The binder covers a largely hydrophobic stretch of β-sheet, with its flanking helices and loops, on a phospholipase from Alteribacter. The structures and binding changes described here are a computational model's predictions, not observations.

Target sequence: MGQRGESFDDMKVYGMPKVAAERDIPAVVVSPVCPETTTWIEELDALHSLIIHAVREYRVDPECIYLTGLSMGGFGTWHLAEKYPYLFAAAAPICGGALHEFGFLDRIHRIAHLPVWTFHGAKDDVVPIERTQILVDRLRQEGGNVEFTVYPEADHDSWTETYDDPRLMDWLFRHRNTEVDLYRKG

Starting binder: MTEIEAFYPRRGGRLRRYRLVVEAPPDVQPLSGPPVVDDELVEDLGPNEDPENQLSIILRPLPR

Folding the sequences together gives this model.
Amino acid sequence: MGQRGESFDDMKVYGMPKVAAERDIPAVVVSPVCPETTTWIEELDALHSLIIHAVREYRVDPECIYLTGLSMGGFGTWHLAEKYPYLFAAAAPICGGALHEFGFLDRIHRIAHLPVWTFHGAKDDVVPIERTQILVDRLRQEGGNVEFTVYPEADHDSWTETYDDPRLMDWLFRHRNTEVDLYRKG
Amino acid sequence: MTEIEAFYPRRGGRLRRYRLVVEAPPDVQPLSGPPVVDDELVEDLGPNEDPENQLSIILRPLPR
Repeated sequence: MGQRGESFDDMKVYGMPKVAAERDIPAVVVSPVCPETTTWIEELDALHSLIIHAVREYRVDPECIYLTGLSMGGFGTWHLAEKYPYLFAAAAPICGGALHEFGFLDRIHRIAHLPVWTFHGAKDDVVPIERTQILVDRLRQEGGNVEFTVYPEADHDSWTETYDDPRLMDWLFRHRNTEVDLYRKG
Repeated sequence: MTEIEAFYPRRGGRLRRYRLVVEAPPDVQPLSGPPVVDDELVEDLGPNEDPENQLSIILRPLPR
């Protein structure tokens, strides 16, 4: 019989689930386990359904929904925000990028209104920093308000410094989505 | 920590259940009450290929 409690304990060892377990954050933090046979990019509609469920279940202020993710979850963050551009008040992709990059670049204007703070290690050899840089550059060309923090000595682990810094949550909570539309697709 | 079972439509007509890590302020309770948490009912969707692939949604409740 497999152990499920150990899986959840592993989720709390780092990242946003760790911060949520250790701090009194005035928010509900939902961190789904990515299914073994797929990626977050393939699960965007399921994530949307989960968010709708959570909004109802926890009586969420629809103007105060935020998204963050690391590595493959960073790809998921970019793609989910673009697919549902009026769902989030702000997003924080970490060491991510875009699948089908050129197509995504053609669509990134759809989130020019969305506050984005993205993070990457300069020495990342798992997901090269250029995967984030190209998105940041294009978003800025489209008039987007994007913040980009580069950790000059970090490799793939750019999430530990990011999530340990209380400025991330402070920054997220400064934003409200006054044009929220929970269902509108880009 | 609360584990929430969620059933979601997927292409091909199959439903998938996600295992969730939920952290909430002590004064924020789910409307449906605590879910029935039975490890045998939680579909093992496989480990996230090492938790380096985390994604989190952060949601602020309305004031009471």

The binder's second strand runs along target V29 to V33, and its third lies between that segment and the strand carrying target Y66 and T68. Below, numbered positions belong to the binder, and names such as E43 belong to the target. Each round is compared with the template, the best design so far.

Round 1 substitutes R to M at position 10 and Y to H at position 18, and the model expects binding to fall. On the first strand, methionine gives up the arginine's salt bridge to E43. On the second, tyrosine lies against P35, W40 and A46 and hydrogen-bonds to E43, whereas histidine only grazes V33 and W40. Losing partners for this acidic residue is a plausible cause.

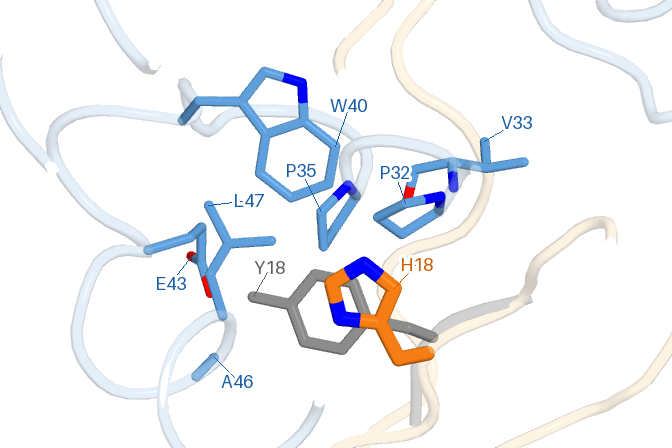
Y to H at position 18 near target P35, W40 and E43, with the old side chain gray, the new one orange and target residues blue. Throughout, dashed lines are the polar contacts of just the one model drawn; a bond that most other predictions lack is treated as absent in the text.

In round 2, adding I to L at position 4 and L to K at position 59 should leave binding about the same. Position 4 hardly reaches Y58 either way. On the third strand, lysine loses the leucine's side-chain contacts with V28 and V30 but keeps A54, V60 and I65 and adds I51. Its long aliphatic stem probably stands in for leucine. The template is unchanged.

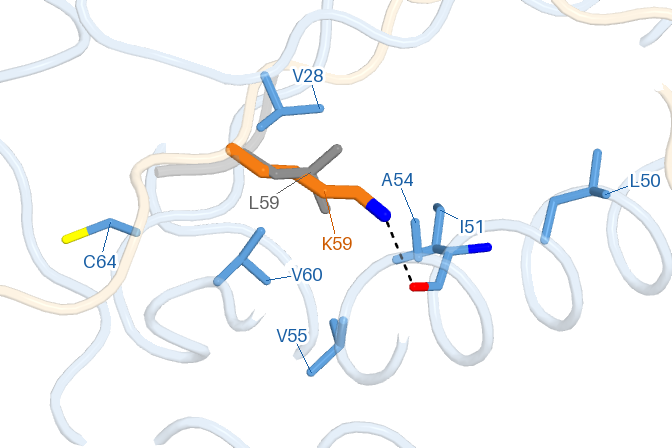
L to K at position 59, with target V28, I51, A54 and V60.

With R to K at position 19 and E to T at position 23 in round 3, the predicted interaction is essentially undisturbed. These second-strand positions lose contact with F8 and A21, respectively, but keep their backbone hydrogen bonds to V33 and V29, which may matter more. Neither substitution is retained.

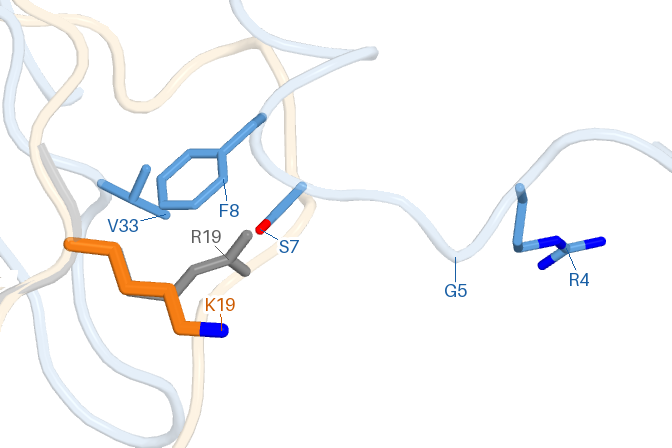
R to K at position 19, with target F8 and V33.

For round 4, E to T at position 3 and G to E at position 46, the model expects binding to rise. Threonine on the first strand touches F8 as glutamate did. In the loop at position 46, glutamate rests against E36 and forms a backbone hydrogen bond with it, where glycine made little contact. A better-anchored loop could explain the gain, although that bond also appears with glycine in the earlier variants and neither substitution is tested alone. Both enter the template.

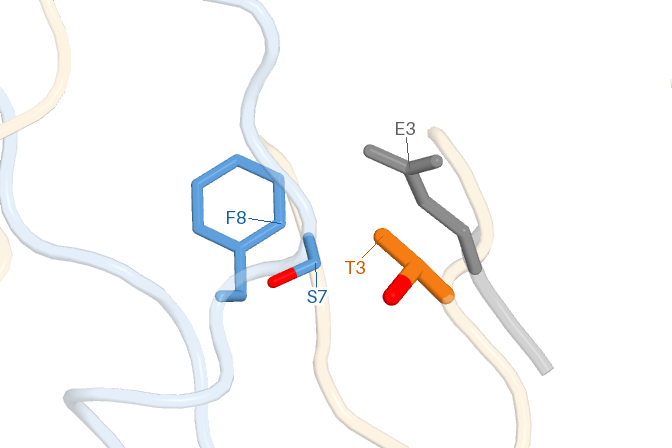
E to T at position 3, with target S7 and F8.

Round 5 adds V to F at position 21 and A to L at position 24, which should make binding tighter. Phenylalanine keeps the second strand's backbone bond to S31 and trades F8 for M11 and V33. Leucine, just past the strand, keeps V28 and also reaches Y58. The larger side chains plausibly bury more nonpolar surface, and the pair is carried forward.

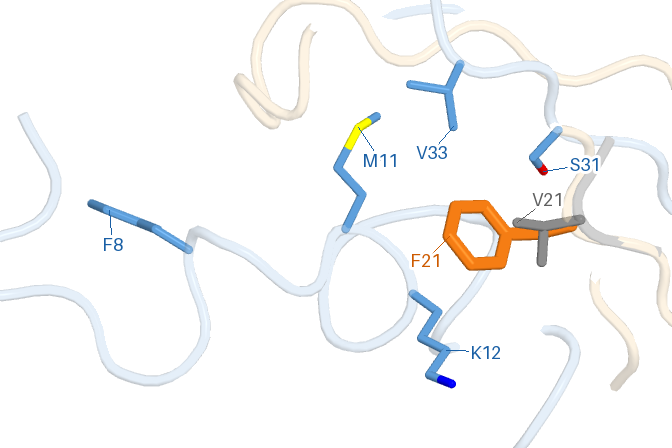
V to F at position 21, with target F8, M11, S31 and V33.

In round 6, P to V at position 25 and S to L at position 56 severely undermine the predicted interaction. Valine gains a backbone bond to A27 but loses the loop proline's fit against P26, A27 and V28. On the third strand, leucine touches M16, P17, S31 and T68 but cannot make the serine's side-chain hydrogen bond to S31. It may be too bulky for this site.

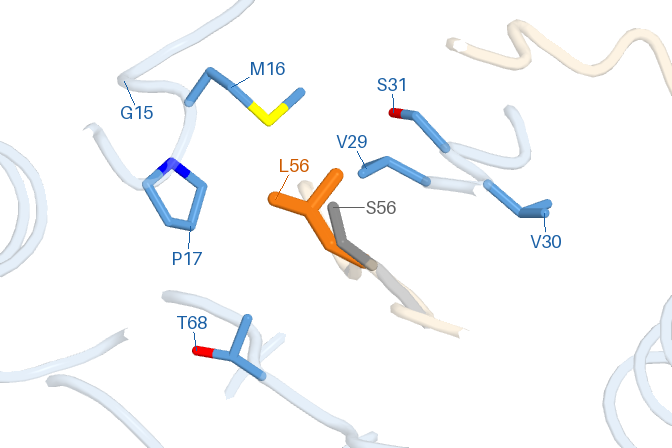
S to L at position 56, with target M16, P17, S31 and T68.

For round 7, R to M at position 19 and I to L at position 58, the model expects binding to fall sharply. Methionine keeps V33 and adds F8, while leucine on the third strand meets the same M16, V29, Y66, M169 and F173 as isoleucine. These contacts do not explain the loss.

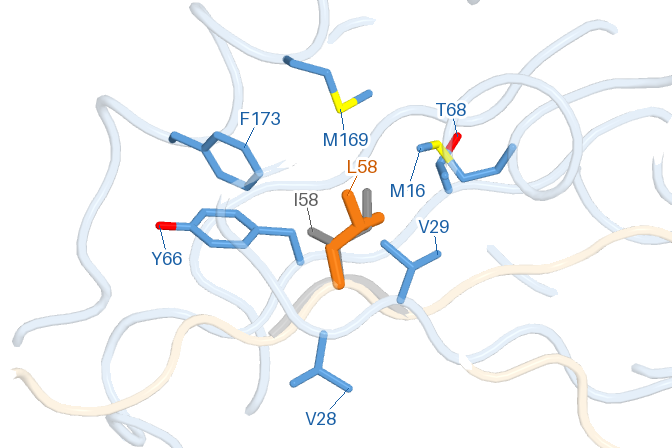
I to L at position 58, with target M16, V29, Y66, M169 and F173.

Adding L to Y at position 24 and P to L at position 51 in round 8 should make binding much weaker. Tyrosine retains V28 and Y58. Leucine settles against M11 and Y14, in a loop where proline only brushes the target. The added contact does not account for the result; proline may help shape the loop leading into the third strand.

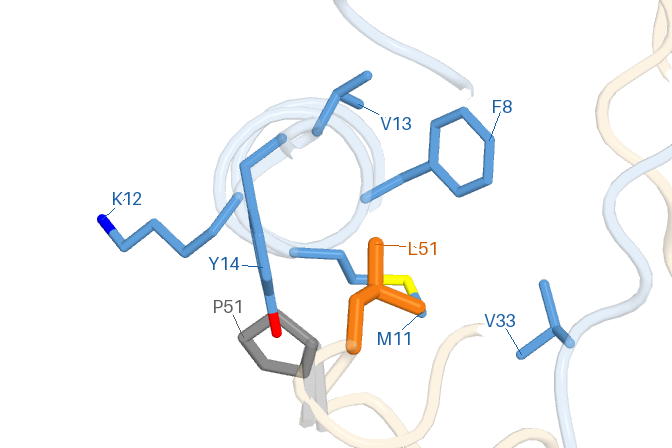
P to L at position 51, with target F8, M11 and Y14.

Round 9, L to I at position 20 and P to A at position 30, undermines the predicted interaction. Isoleucine on the second strand keeps P32 and L50 but loses V30, and alanine in the following loop keeps E57 but loses Y58. Each gives up nonpolar contact, a likely source of the decline.

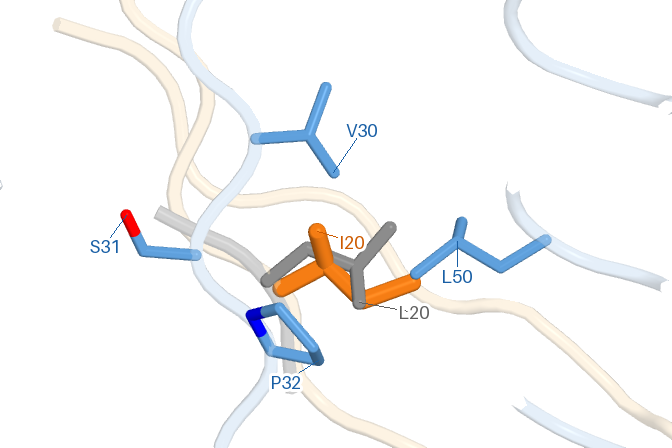
L to I at position 20, with target V30, P32 and L50.

For round 10, L to F at position 31 and S to Q at position 32, the model expects a steep drop in binding. The original loop residues hold E57 through backbone bonds and the serine hydroxyl. Phenylalanine instead spreads over H53, A54, E57 and Y58, and glutamine bonds to H53. The hydrogen bonds to E57 disappear, and the wider contact apparently does not compensate.

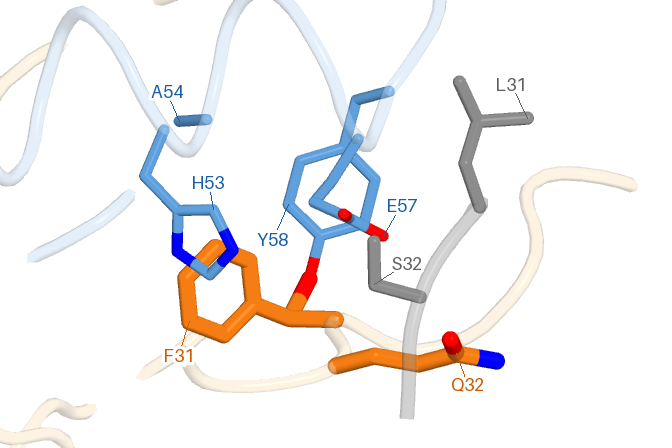
L to F at position 31 and S to Q at position 32, with the old binder laid onto the new pose beside target H53, A54, E57 and Y58.

In round 11, adding E to K at position 23 and I to D at position 58 should make binding weaker. Lysine keeps the strand pairing with V29 and gains a hydrogen bond to the A20 backbone. Aspartate retains Y66 and F173 but loses M16, V29 and M169. A short, charged side chain probably suits this hydrophobic pocket poorly, though it is unclear why the loss is milder than in round 7.

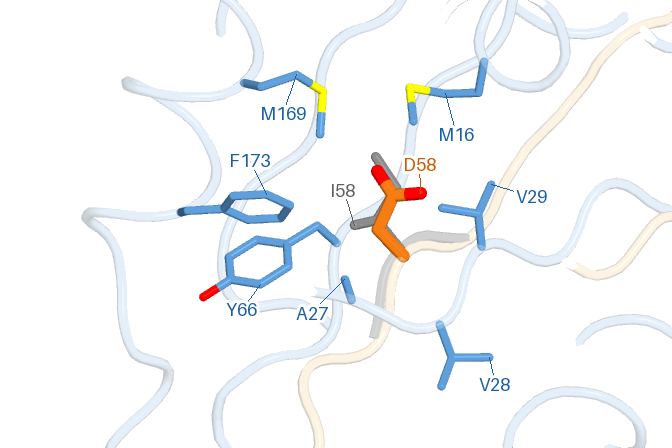
I to D at position 58, with target M16, V29, Y66, M169 and F173.

With P to W at position 30 and L to V at position 59 in round 12, the predicted interaction is greatly weakened. Tryptophan touches Y58 but loses E57. Valine keeps V28, V60 and I65 but falls short of A54, which both leucine and the tolerated lysine reach. Side-chain length may therefore matter at position 59.

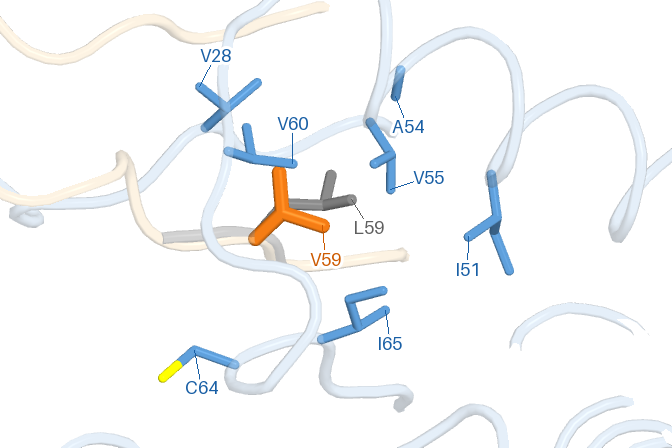
L to V at position 59, with target V28, A54, V60 and I65.

For round 13, L to R at position 24 and P to V at position 51, the model expects binding to fall. Arginine still meets V28 and Y58, and valine gains Y14, so these contacts offer no clear explanation. The same two positions change in round 8, leaving their effects inseparable.

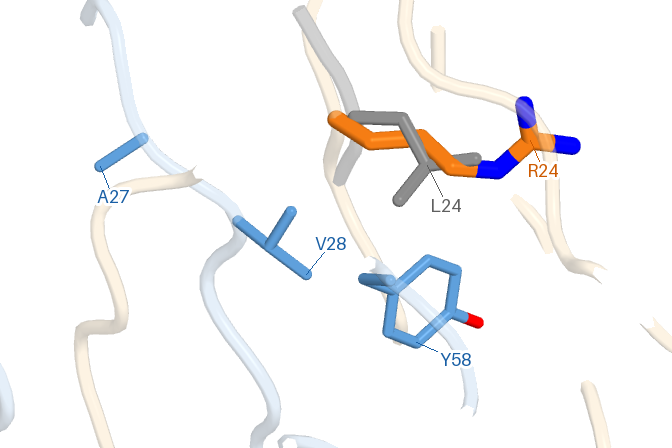
L to R at position 24, with target A27, V28 and Y58.

Round 14 adds Y to F at position 8 and L to N at position 55, which should weaken binding. On the first strand, phenylalanine keeps S49 but exchanges D45 and A46 for L50. On the third, leucine sits among W40, L47, L67 and G76; asparagine keeps only W40 of these and hydrogen-bonds to T68, G73 and T77. The new bonds may not repay the cost of burying an amide and losing hydrophobic contact.

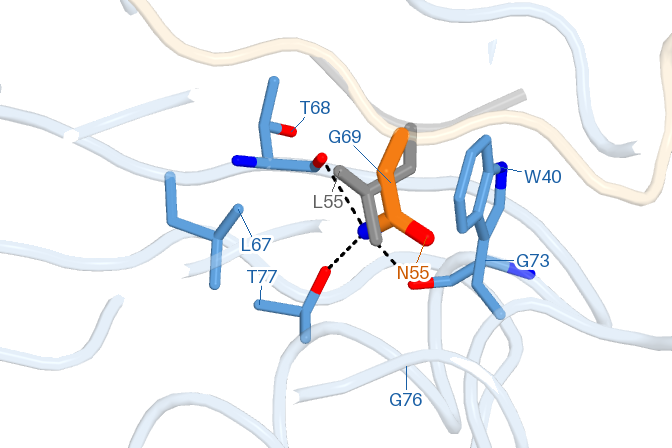
L to N at position 55, with target W40, L67, T68, G73 and T77.

In round 15, N to S at position 53 and R to V at position 60 strongly undermine the predicted interaction. Serine preserves the loop's contacts with W40 and M72. Valine, just beyond the third strand, keeps the backbone bonds to D61 and C64 but loses Y66. The arginine's long side chain against that aromatic ring may be what is missed.

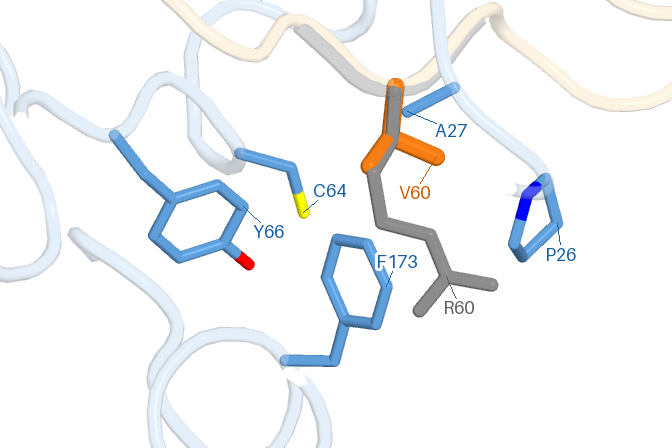
R to V at position 60, with target C64, Y66 and F173.

For round 16, R to H at position 16 and L to A at position 59, the model expects binding to fall sharply. Histidine on the second strand keeps P35 but loses the salt bridge to E43, although the arginine at position 10 now forms one. Alanine loses side-chain contact with V28, A54 and I65, probably leaving the pocket underfilled.

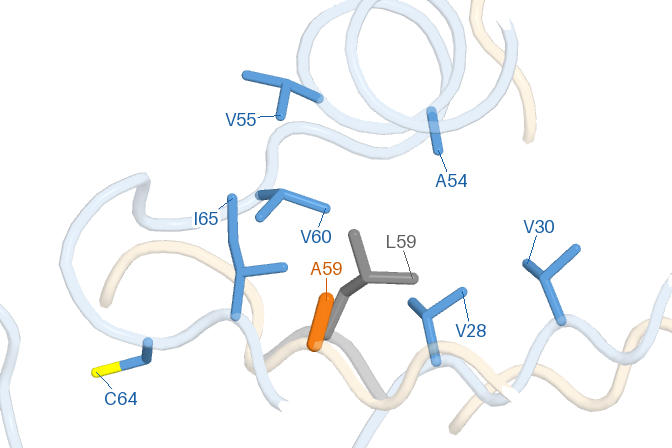
L to A at position 59, with target V28, A54, V60 and I65.

Adding V to L at position 22 and E to G at position 46 in round 17 should make binding much weaker. Leucine on the second strand touches Y58 in place of V30, and the restored glycine loses the hydrogen bonds to E36. This fits a useful role for glutamate at position 46 without isolating it.

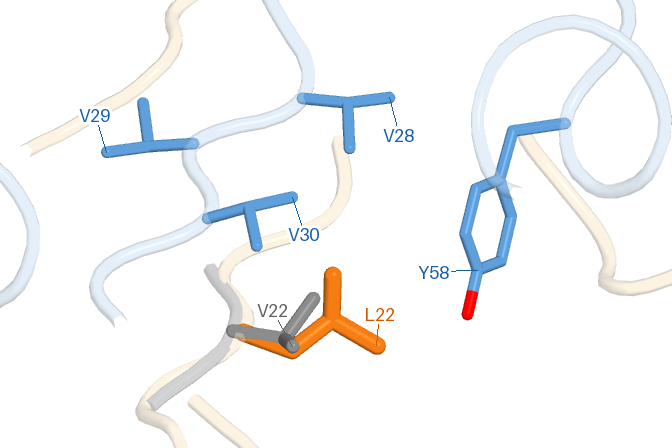
V to L at position 22, with target V28, V30 and Y58.

With L to F at position 31 and Q to I at position 54 in round 18, the predicted interaction is severely undermined. Phenylalanine again moves onto H53, A54 and Y58 and loses the backbone bond to E57. Isoleucine, just before the third strand, keeps P17 and L70 but cannot reproduce the glutamine's hydrogen bonds to the M11 and Y14 backbone. Either lost anchor could contribute.

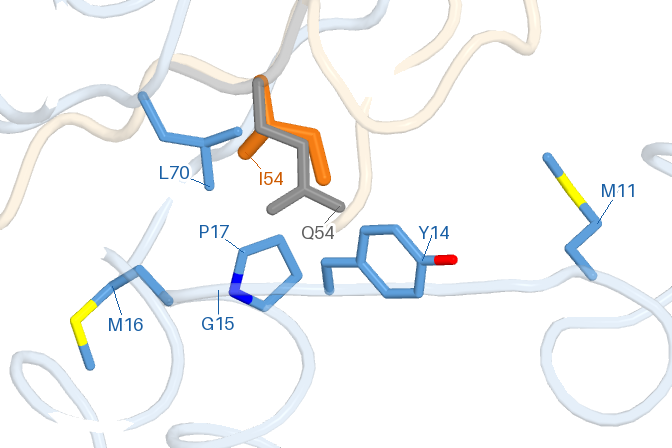
Q to I at position 54, with target M11, Y14, P17 and L70.

The best design is the template from round 5, carrying T at position 3, F at 21, L at 24 and E at 46. It is predicted to bind far better than the starting design, with a confidently modelled interface.

Final binder: MTTIEAFYPRRGGRLRRYRLFVELPPDVQPLSGPPVVDDELVEDLEPNEDPENQLSIILRPLPR

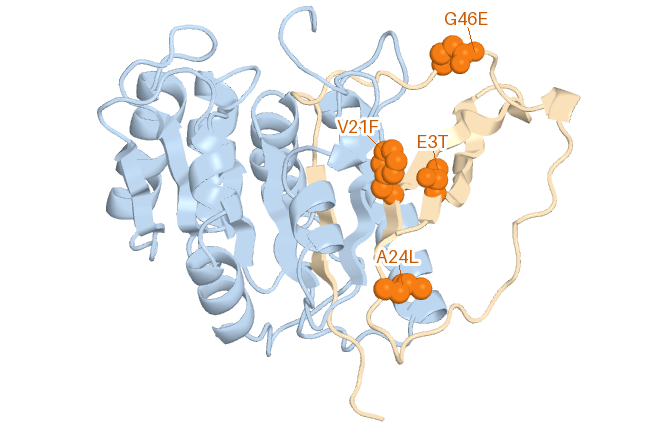
The whole final complex, with the target pale blue, the binder pale orange and side chains that differ from the start as orange spheres.

The predictions favor a binder that pairs its second and third strands with the target's sheet and fills the adjoining hydrophobic pockets closely. Because substitutions come in pairs, the individual preferences are inferences. On the third strand they are leucine at 55, a small hydrogen-bonding serine at 56, isoleucine at 58 and a side chain at 59 long enough to reach A54. Along the second strand and just beyond, they are leucine at 20, valine at 22, and the larger phenylalanine at 21 and leucine at 24.

Around this core, the model favors arginine at 16 and tyrosine at 18 facing E43, leucine at 31 and serine at 32 holding E57, glutamate at 46 beside E36, glutamine at 54 bonding to the target backbone, and arginine at 60 against Y66. It disfavors designs that replace the prolines at 25, 30 and 51, put short polar groups at 55 or 58, shorten 59, or add bulk at 31 or 56 at the expense of hydrogen bonds.